Nanobody variants against a HEPN domain-containing protein

Target, a HEPN domain-containing protein: MDNPYERLAHAIILQAVKDYRKACKRLKCNPQSEAAHRYFISCQKFFLSEWFKEITDTDGEHLLKKLNEEVGRIDS

Starting nanobody, numbered sequentially along the chain: EVQLVESGGGLVQPGGSLRLSCAASGFTFDFLTIIGWVRRAPGKGEELVARLTIVLNTTYYADSVKGRFTISADISKNTAYLQMNSLRVEDTAVYYCAREEVSPKTGEDEIIWGQGTLVTVSS

Predicted starting complex, target first:
Amino acid sequence: MDNPYERLAHAIILQAVKDYRKACKRLKCNPQSEAAHRYFISCQKFFLSEWFKEITDTDGEHLLKKLNEEVGRIDS
Amino acid sequence: EVQLVESGGGLVQPGGSLRLSCAASGFTFDFLTIIGWVRRAPGKGEELVARLTIVLNTTYYADSVKGRFTISADISKNTAYLQMNSLRVEDTAVYYCAREEVSPKTGEDEIIWGQGTLVTVSS
Repeated sequence: MDNPYERLAHAIILQAVKDYRKACKRLKCNPQSEAAHRYFISCQKFFLSEWFKEITDTDGEHLLKKLNEEVGRIDS
Repeated sequence: EVQLVESGGGLVQPGGSLRLSCAASGFTFDFLTIIGWVRRAPGKGEELVARLTIVLNTTYYADSVKGRFTISADISKNTAYLQMNSLRVEDTAVYYCAREEVSPKTGEDEIIWGQGTLVTVSS
């Protein structure tokens, strides 16, 4: 039986992942931009927030580590 | 317990070079770490000189120092650097190292500042 709250949480996490990838690209393209810096920080805070822990059993710190391995590898 | 210690400041003639170091104690630099160098000249406000976002290997430089200064980090030595070339009298300031990182414990953006090291550029 599908759980609508689990489906919603999954969609939110996928969007946060997409947003983080955008934030990384934006900051790489515009390193002087304080707005890009703050957005990058905001995306990191989301994965490490108490709210993230409430919506999913996914370990936000581990997910962020995996995303950082991806973005570091792509850039080289 | 947790601190950043700057070194390498001093007196140098215009056109000279200087390398600042910033060593972490009580914690380690990692891929989440963002390193900054901020300077404060006498009677002036603070200026962000350089920033390194380690995970992205992305650097920012103030227009006043572009092409002359280089920020870097050696994670294995827990140390960040600012190489300053072609120094000018206007670069005279106290230089502060800063570390910014979102804490996995608190989820908050946390900043640690060093004590500062004086750079004087004078004929």

All structures and effects described here are predictions, and none rests on a measurement.

The first mutant, R51T+T59Y+E108F, is predicted to bind far worse than the starting nanobody, which remains the parent. In the parent, R51 in CDR2 forms a salt bridge with target E34 and lies against target H37, E108 in CDR3 pairs with target K45, and T59 only grazes target P31. The mutant cannot be placed reliably on the target. Removing the charged side chains is a likely cause, though the swaps are not separated here.

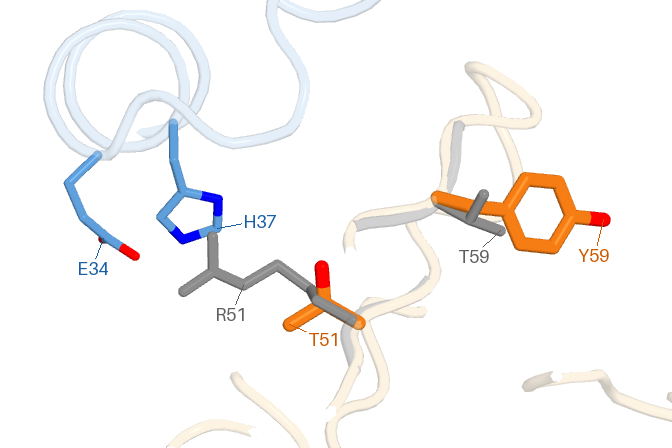
R51T and T59Y laid onto the parent's pose near target E34 and H37, with old side chains gray, new ones orange and target residues blue. Each close-up shows one of several predicted models, with close polar atoms joined by dashes; the text counts only contacts that most of the models share.

K105R leaves predicted binding about the same and is not kept. Neither lysine nor arginine at this CDR3 position holds a steady contact with the target, and the positive charge is preserved.

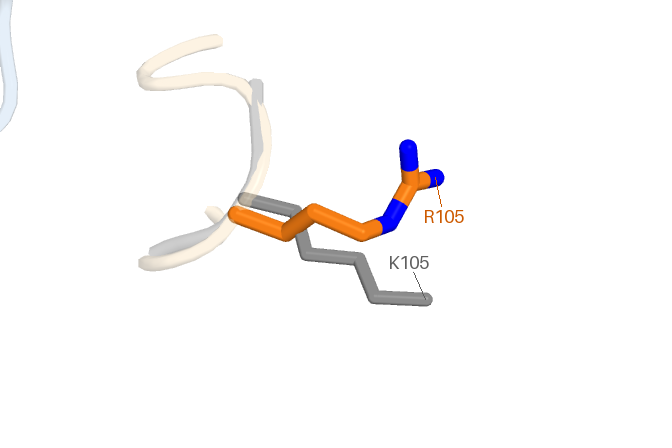
K105R, with no target residue close enough to draw.

T59Y alone is predicted to be harmless, and the parent stays. Tyrosine, like threonine, merely brushes target P31. This points to R51T, E108F or both as the source of the first mutant's loss.

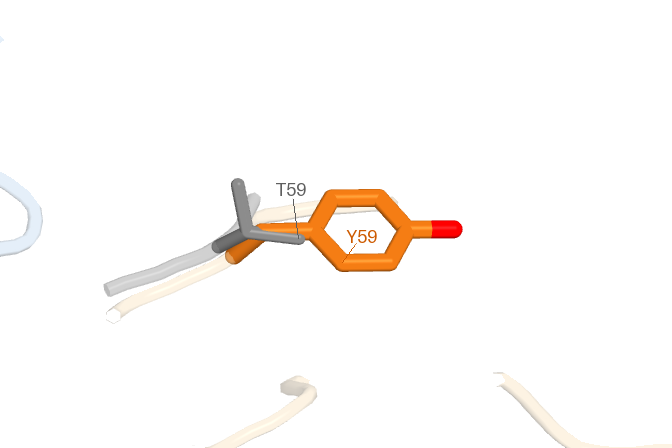
T59Y, with no target residue within drawing range.

With F31W, predicted binding is essentially unchanged, and the swap is dropped. Neither aromatic side chain engages the target steadily from this CDR1 position, so the larger ring appears to add nothing.

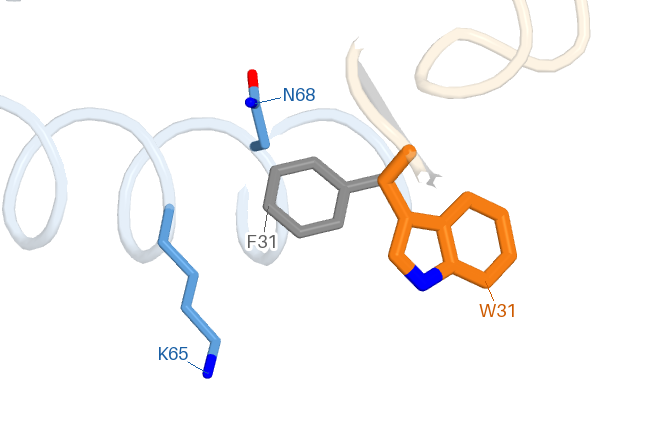
F31W with target K65 and N68.

V55L is predicted to bind about as well as the parent and is not adopted. The CDR2 valine rests against target N68, and leucine also reaches target F40 and V71. Elsewhere, binder T58 shifts from target P31 to K28, binder Y60 loses target P31, and binder L32 loses target L64. The gains and losses may cancel.

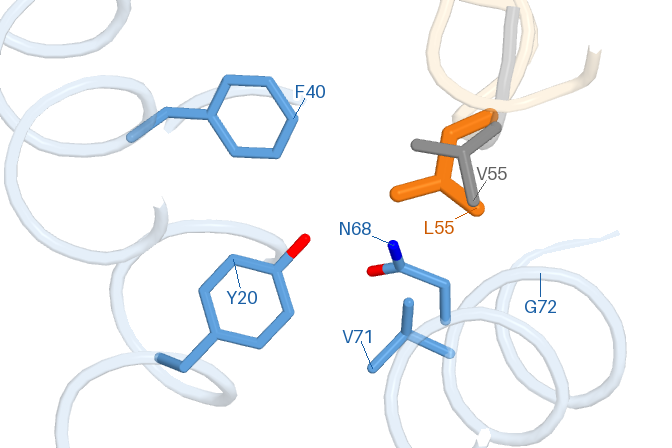
V55L among target Y20, F40, N68, V71 and G72.

L32N+V55A is a better predicted binder and becomes the parent. In CDR1, position 32 trades a hydrophobic contact with target L64 for a hydrogen bond to target N68, which the smaller binder A55 still touches. Either the new bond or the reduced bulk could help, and this mutant cannot distinguish them.

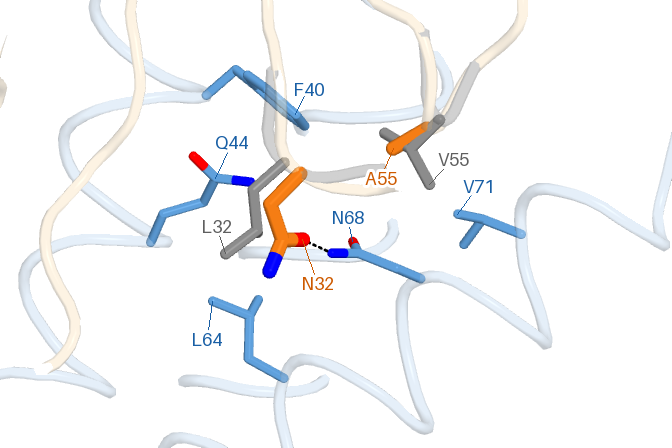
L32N+V55A with target F40, Q44, L64, N68 and V71.

F31D strengthens predicted binding and is carried forward. In the current parent, F31 lies against target N68 and E69, whereas aspartate makes no lasting contact. The contacts do not explain the gain, although a charged side chain may suit an exposed position better than an aromatic ring.

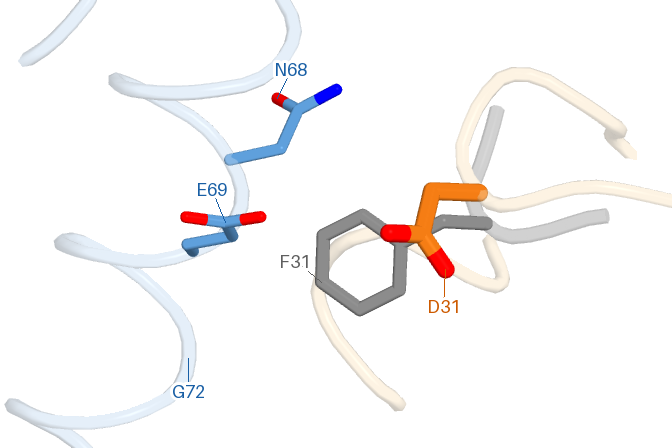
F31D beside target N68, E69 and G72.

Predicted binding is stronger with L56I+P104K+K105R, which becomes the new parent. In CDR2, I56 covers target C24, L27, K28 and F40, as leucine did. In CDR3, K104 retains proline's contact with target E61 and adds a salt bridge to it, while R105 remains unengaged. Binder A55 loses touch with target N68. The new charge pair is a plausible source of the gain, but P104K is not tested alone.

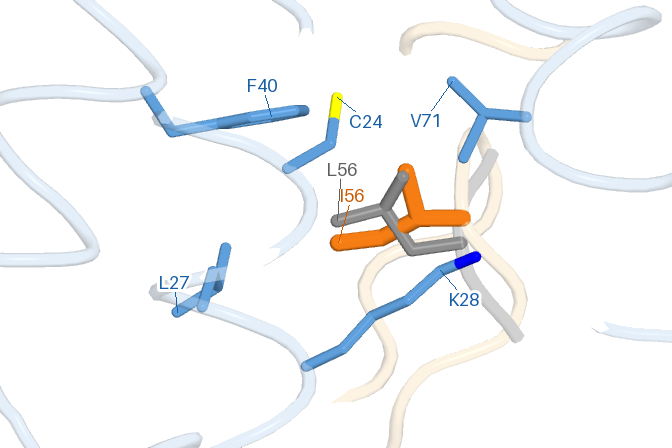
L56I among target C24, L27, K28, F40 and V71.

N32L, which restores the starting residue, is predicted to be helpful and is kept. The hydrogen bond to target N68 gives way to renewed contact with target L64, and binder A55 meets target N68 again. Hydrophobic packing thus seems worth more here than the polar bond. This hints that V55A drove the earlier gain of L32N+V55A, although the background has since changed.

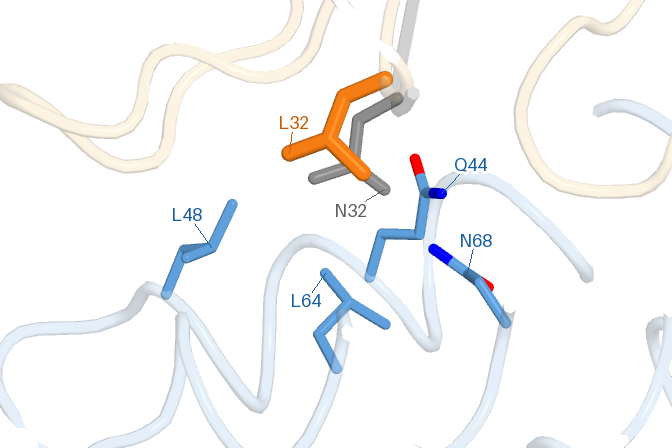
N32L with target Q44, L48, L64 and N68.

D109W is predicted to be very harmful and is discarded. The parent's CDR3 aspartate sits against target I41, and with tryptophan no dependable binding arrangement emerges. A hydrophobic neighbor might seem to invite an aromatic ring, but the indole may be too large, or the loop may need the acidic group.

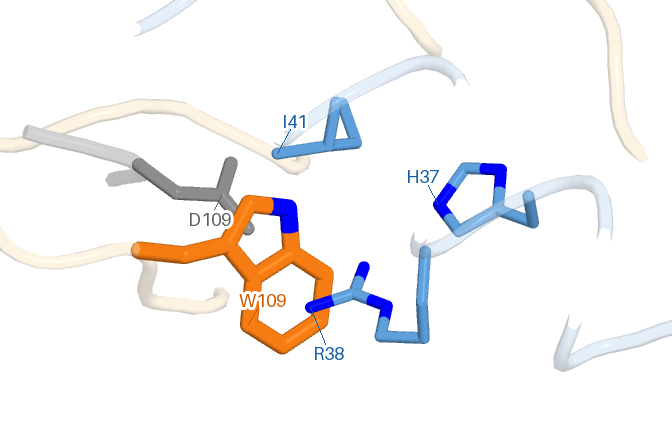
D109W laid onto the parent's pose, with target H37, R38 and I41.

T53V+E100A is a far poorer predicted binder, so the parent stands. Binder T53 normally lies against target F40, while binder E100 hydrogen-bonds to target H37 and touches target I41. The mutant's placement is too uncertain for its contacts to be read. Valine keeps threonine's shape but lacks its hydroxyl, and alanine cannot make glutamate's hydrogen bond. The latter is the more drastic change, but either could be responsible.

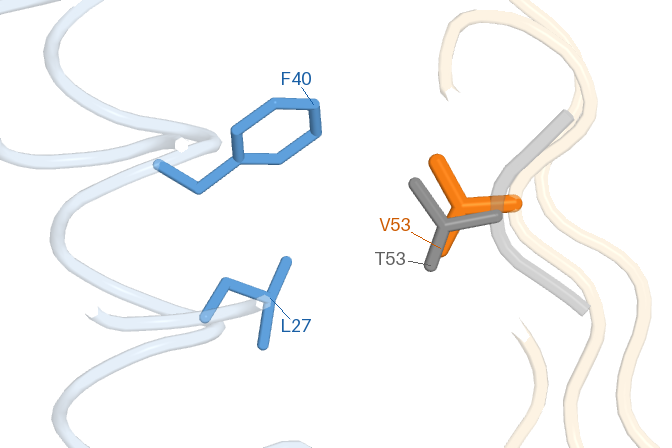
T53V superimposed on the parent's pose, with target L27 and F40.

I56N makes predicted binding much weaker and is not retained. The parent's isoleucine nestles among target C24, L27, K28, F40 and V71, a largely nonpolar patch. No reliable complex is predicted with asparagine, probably because its amide would have to shed water without finding good hydrogen-bond partners.

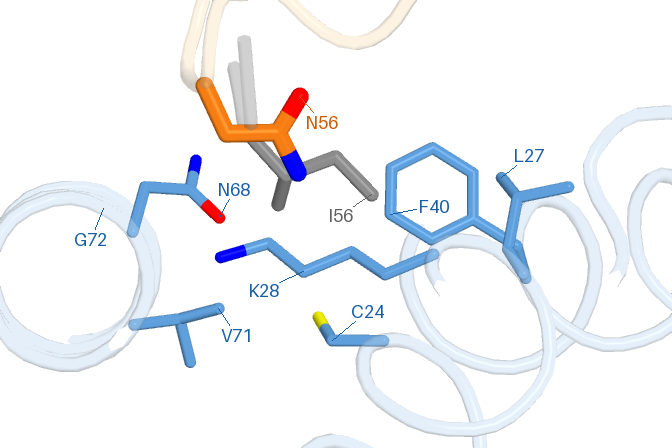
I56N laid onto the parent's pose, with target residues including C24, L27, K28, F40 and V71.

I56E is also predicted to bind far worse, and isoleucine stays. Glutamate could in principle pair with target K28, yet the mutant has no well-defined position on the target. The cost of burying a charge beside target L27, F40 and V71 presumably dominates. Together, these single swaps suggest that position 56 needs a hydrophobic side chain.

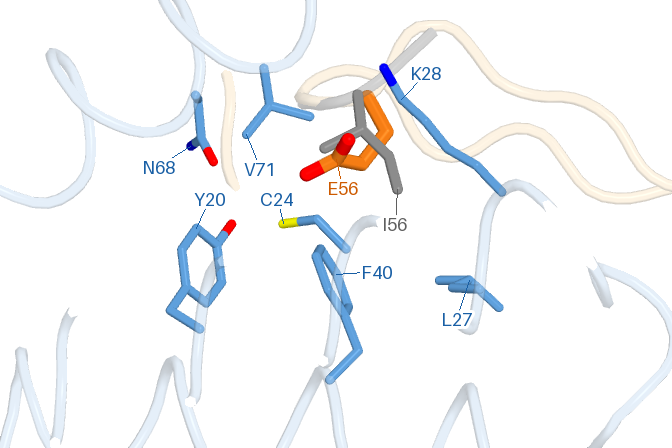
I56E laid onto the parent's pose, with target residues including Y20, L27, K28, F40 and V71.

For L32I+A55H, predicted binding is far weaker, and neither swap is kept. I32 loses target L64 and only skims target N68, while H55 contacts both target N68 and F40. Binder I56 loses target F40, binder T58 moves from target K28 to L27 and P31, and binder Y60 leaves target P31. A new backbone hydrogen bond from binder Y61 to target Q32 does not compensate. Histidine may displace its neighbor from the nonpolar patch, but leucine was tolerated at position 55 earlier, so size alone is a doubtful explanation, and the altered branching at position 32 may also matter.

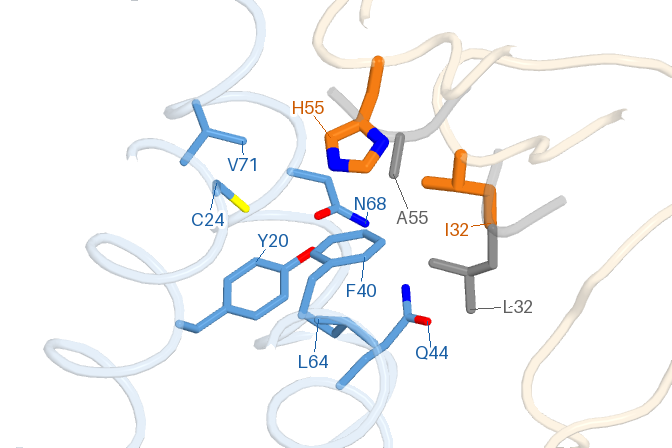
L32I+A55H with target residues including F40, Q44, L64, N68 and V71.

L32Y+I56M+E108D is a much poorer predicted binder and is set aside. Y32 keeps target L64 and adds a hydrogen bond to the backbone of target E61, and M56 touches the same residues as isoleucine. However, the shorter D108 no longer bridges to target K45, binder K104 loses its salt bridge with target E61, and binder V102 loses target Q44. The broken charge pairs could account for the decline, though no single swap can be blamed.

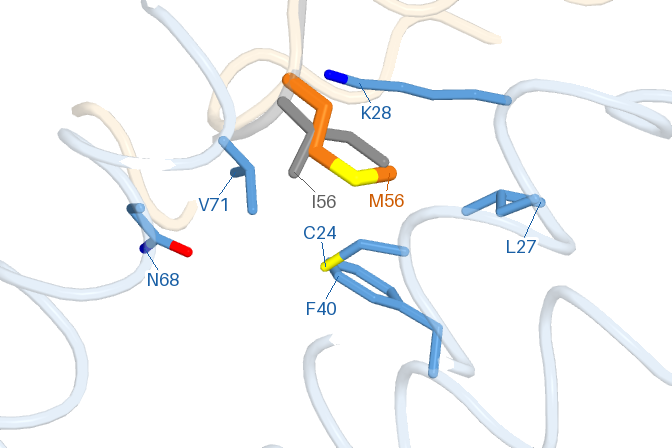
I56M among target C24, L27, K28, F40, N68 and V71.

R51Y+T58V is predicted to bind far worse, leaving the parent unchanged. Tyrosine cannot reproduce the salt bridge from R51 to target E34, and valine removes a hydroxyl from the residue resting against target K28. The mutant yields no trustworthy pose. Both mutants lacking R51 fare badly, which suggests that the arginine matters, but each carries other swaps.

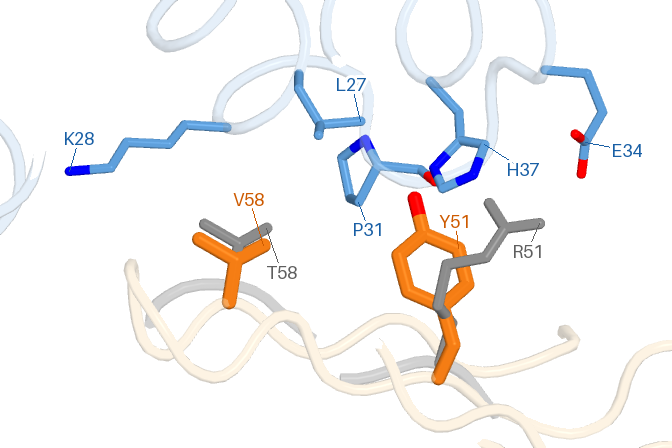
R51Y+T58V laid onto the parent's pose, with target L27, K28, P31, E34 and H37.

The best design overall carries F31D+V55A+L56I+P104K+K105R. Its interface is modelled with confidence, and it is predicted to bind far better than the start.

Final nanobody: EVQLVESGGGLVQPGGSLRLSCAASGFTFDDLTIIGWVRRAPGKGEELVARLTIAINTTYYADSVKGRFTISADISKNTAYLQMNSLRVEDTAVYYCAREEVSKRTGEDEIIWGQGTLVTVSS

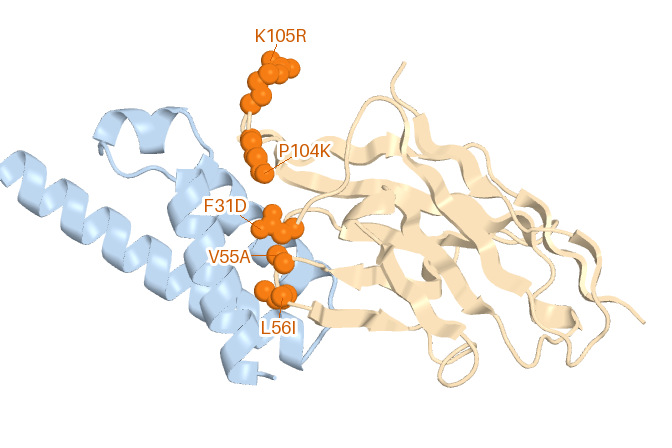
The final complex, with the target pale blue, the binder pale orange and side chains that differ from the start as orange spheres.

The predictions favor a binder that combines hydrophobic contacts on the target's helices with complementary charges. The main nonpolar contacts are binder I56 on the patch around target L27 and F40, binder L32 on target L64, and binder V102 among target I41, Q44, K45 and L48. Binder R51, K104 and E108 pair with target E34, E61 and K45, respectively, and binder E100 hydrogen-bonds to target H37. Long charged side chains appear preferable at those binder positions, although the evidence comes from combined swaps. Alanine suffices at binder position 55, aspartate is favored over phenylalanine at 31, and 59 and 105 tolerate the swaps tried. The predictions argue against polar or acidic residues at 56, tryptophan at 109, and combinations that break the salt bridges.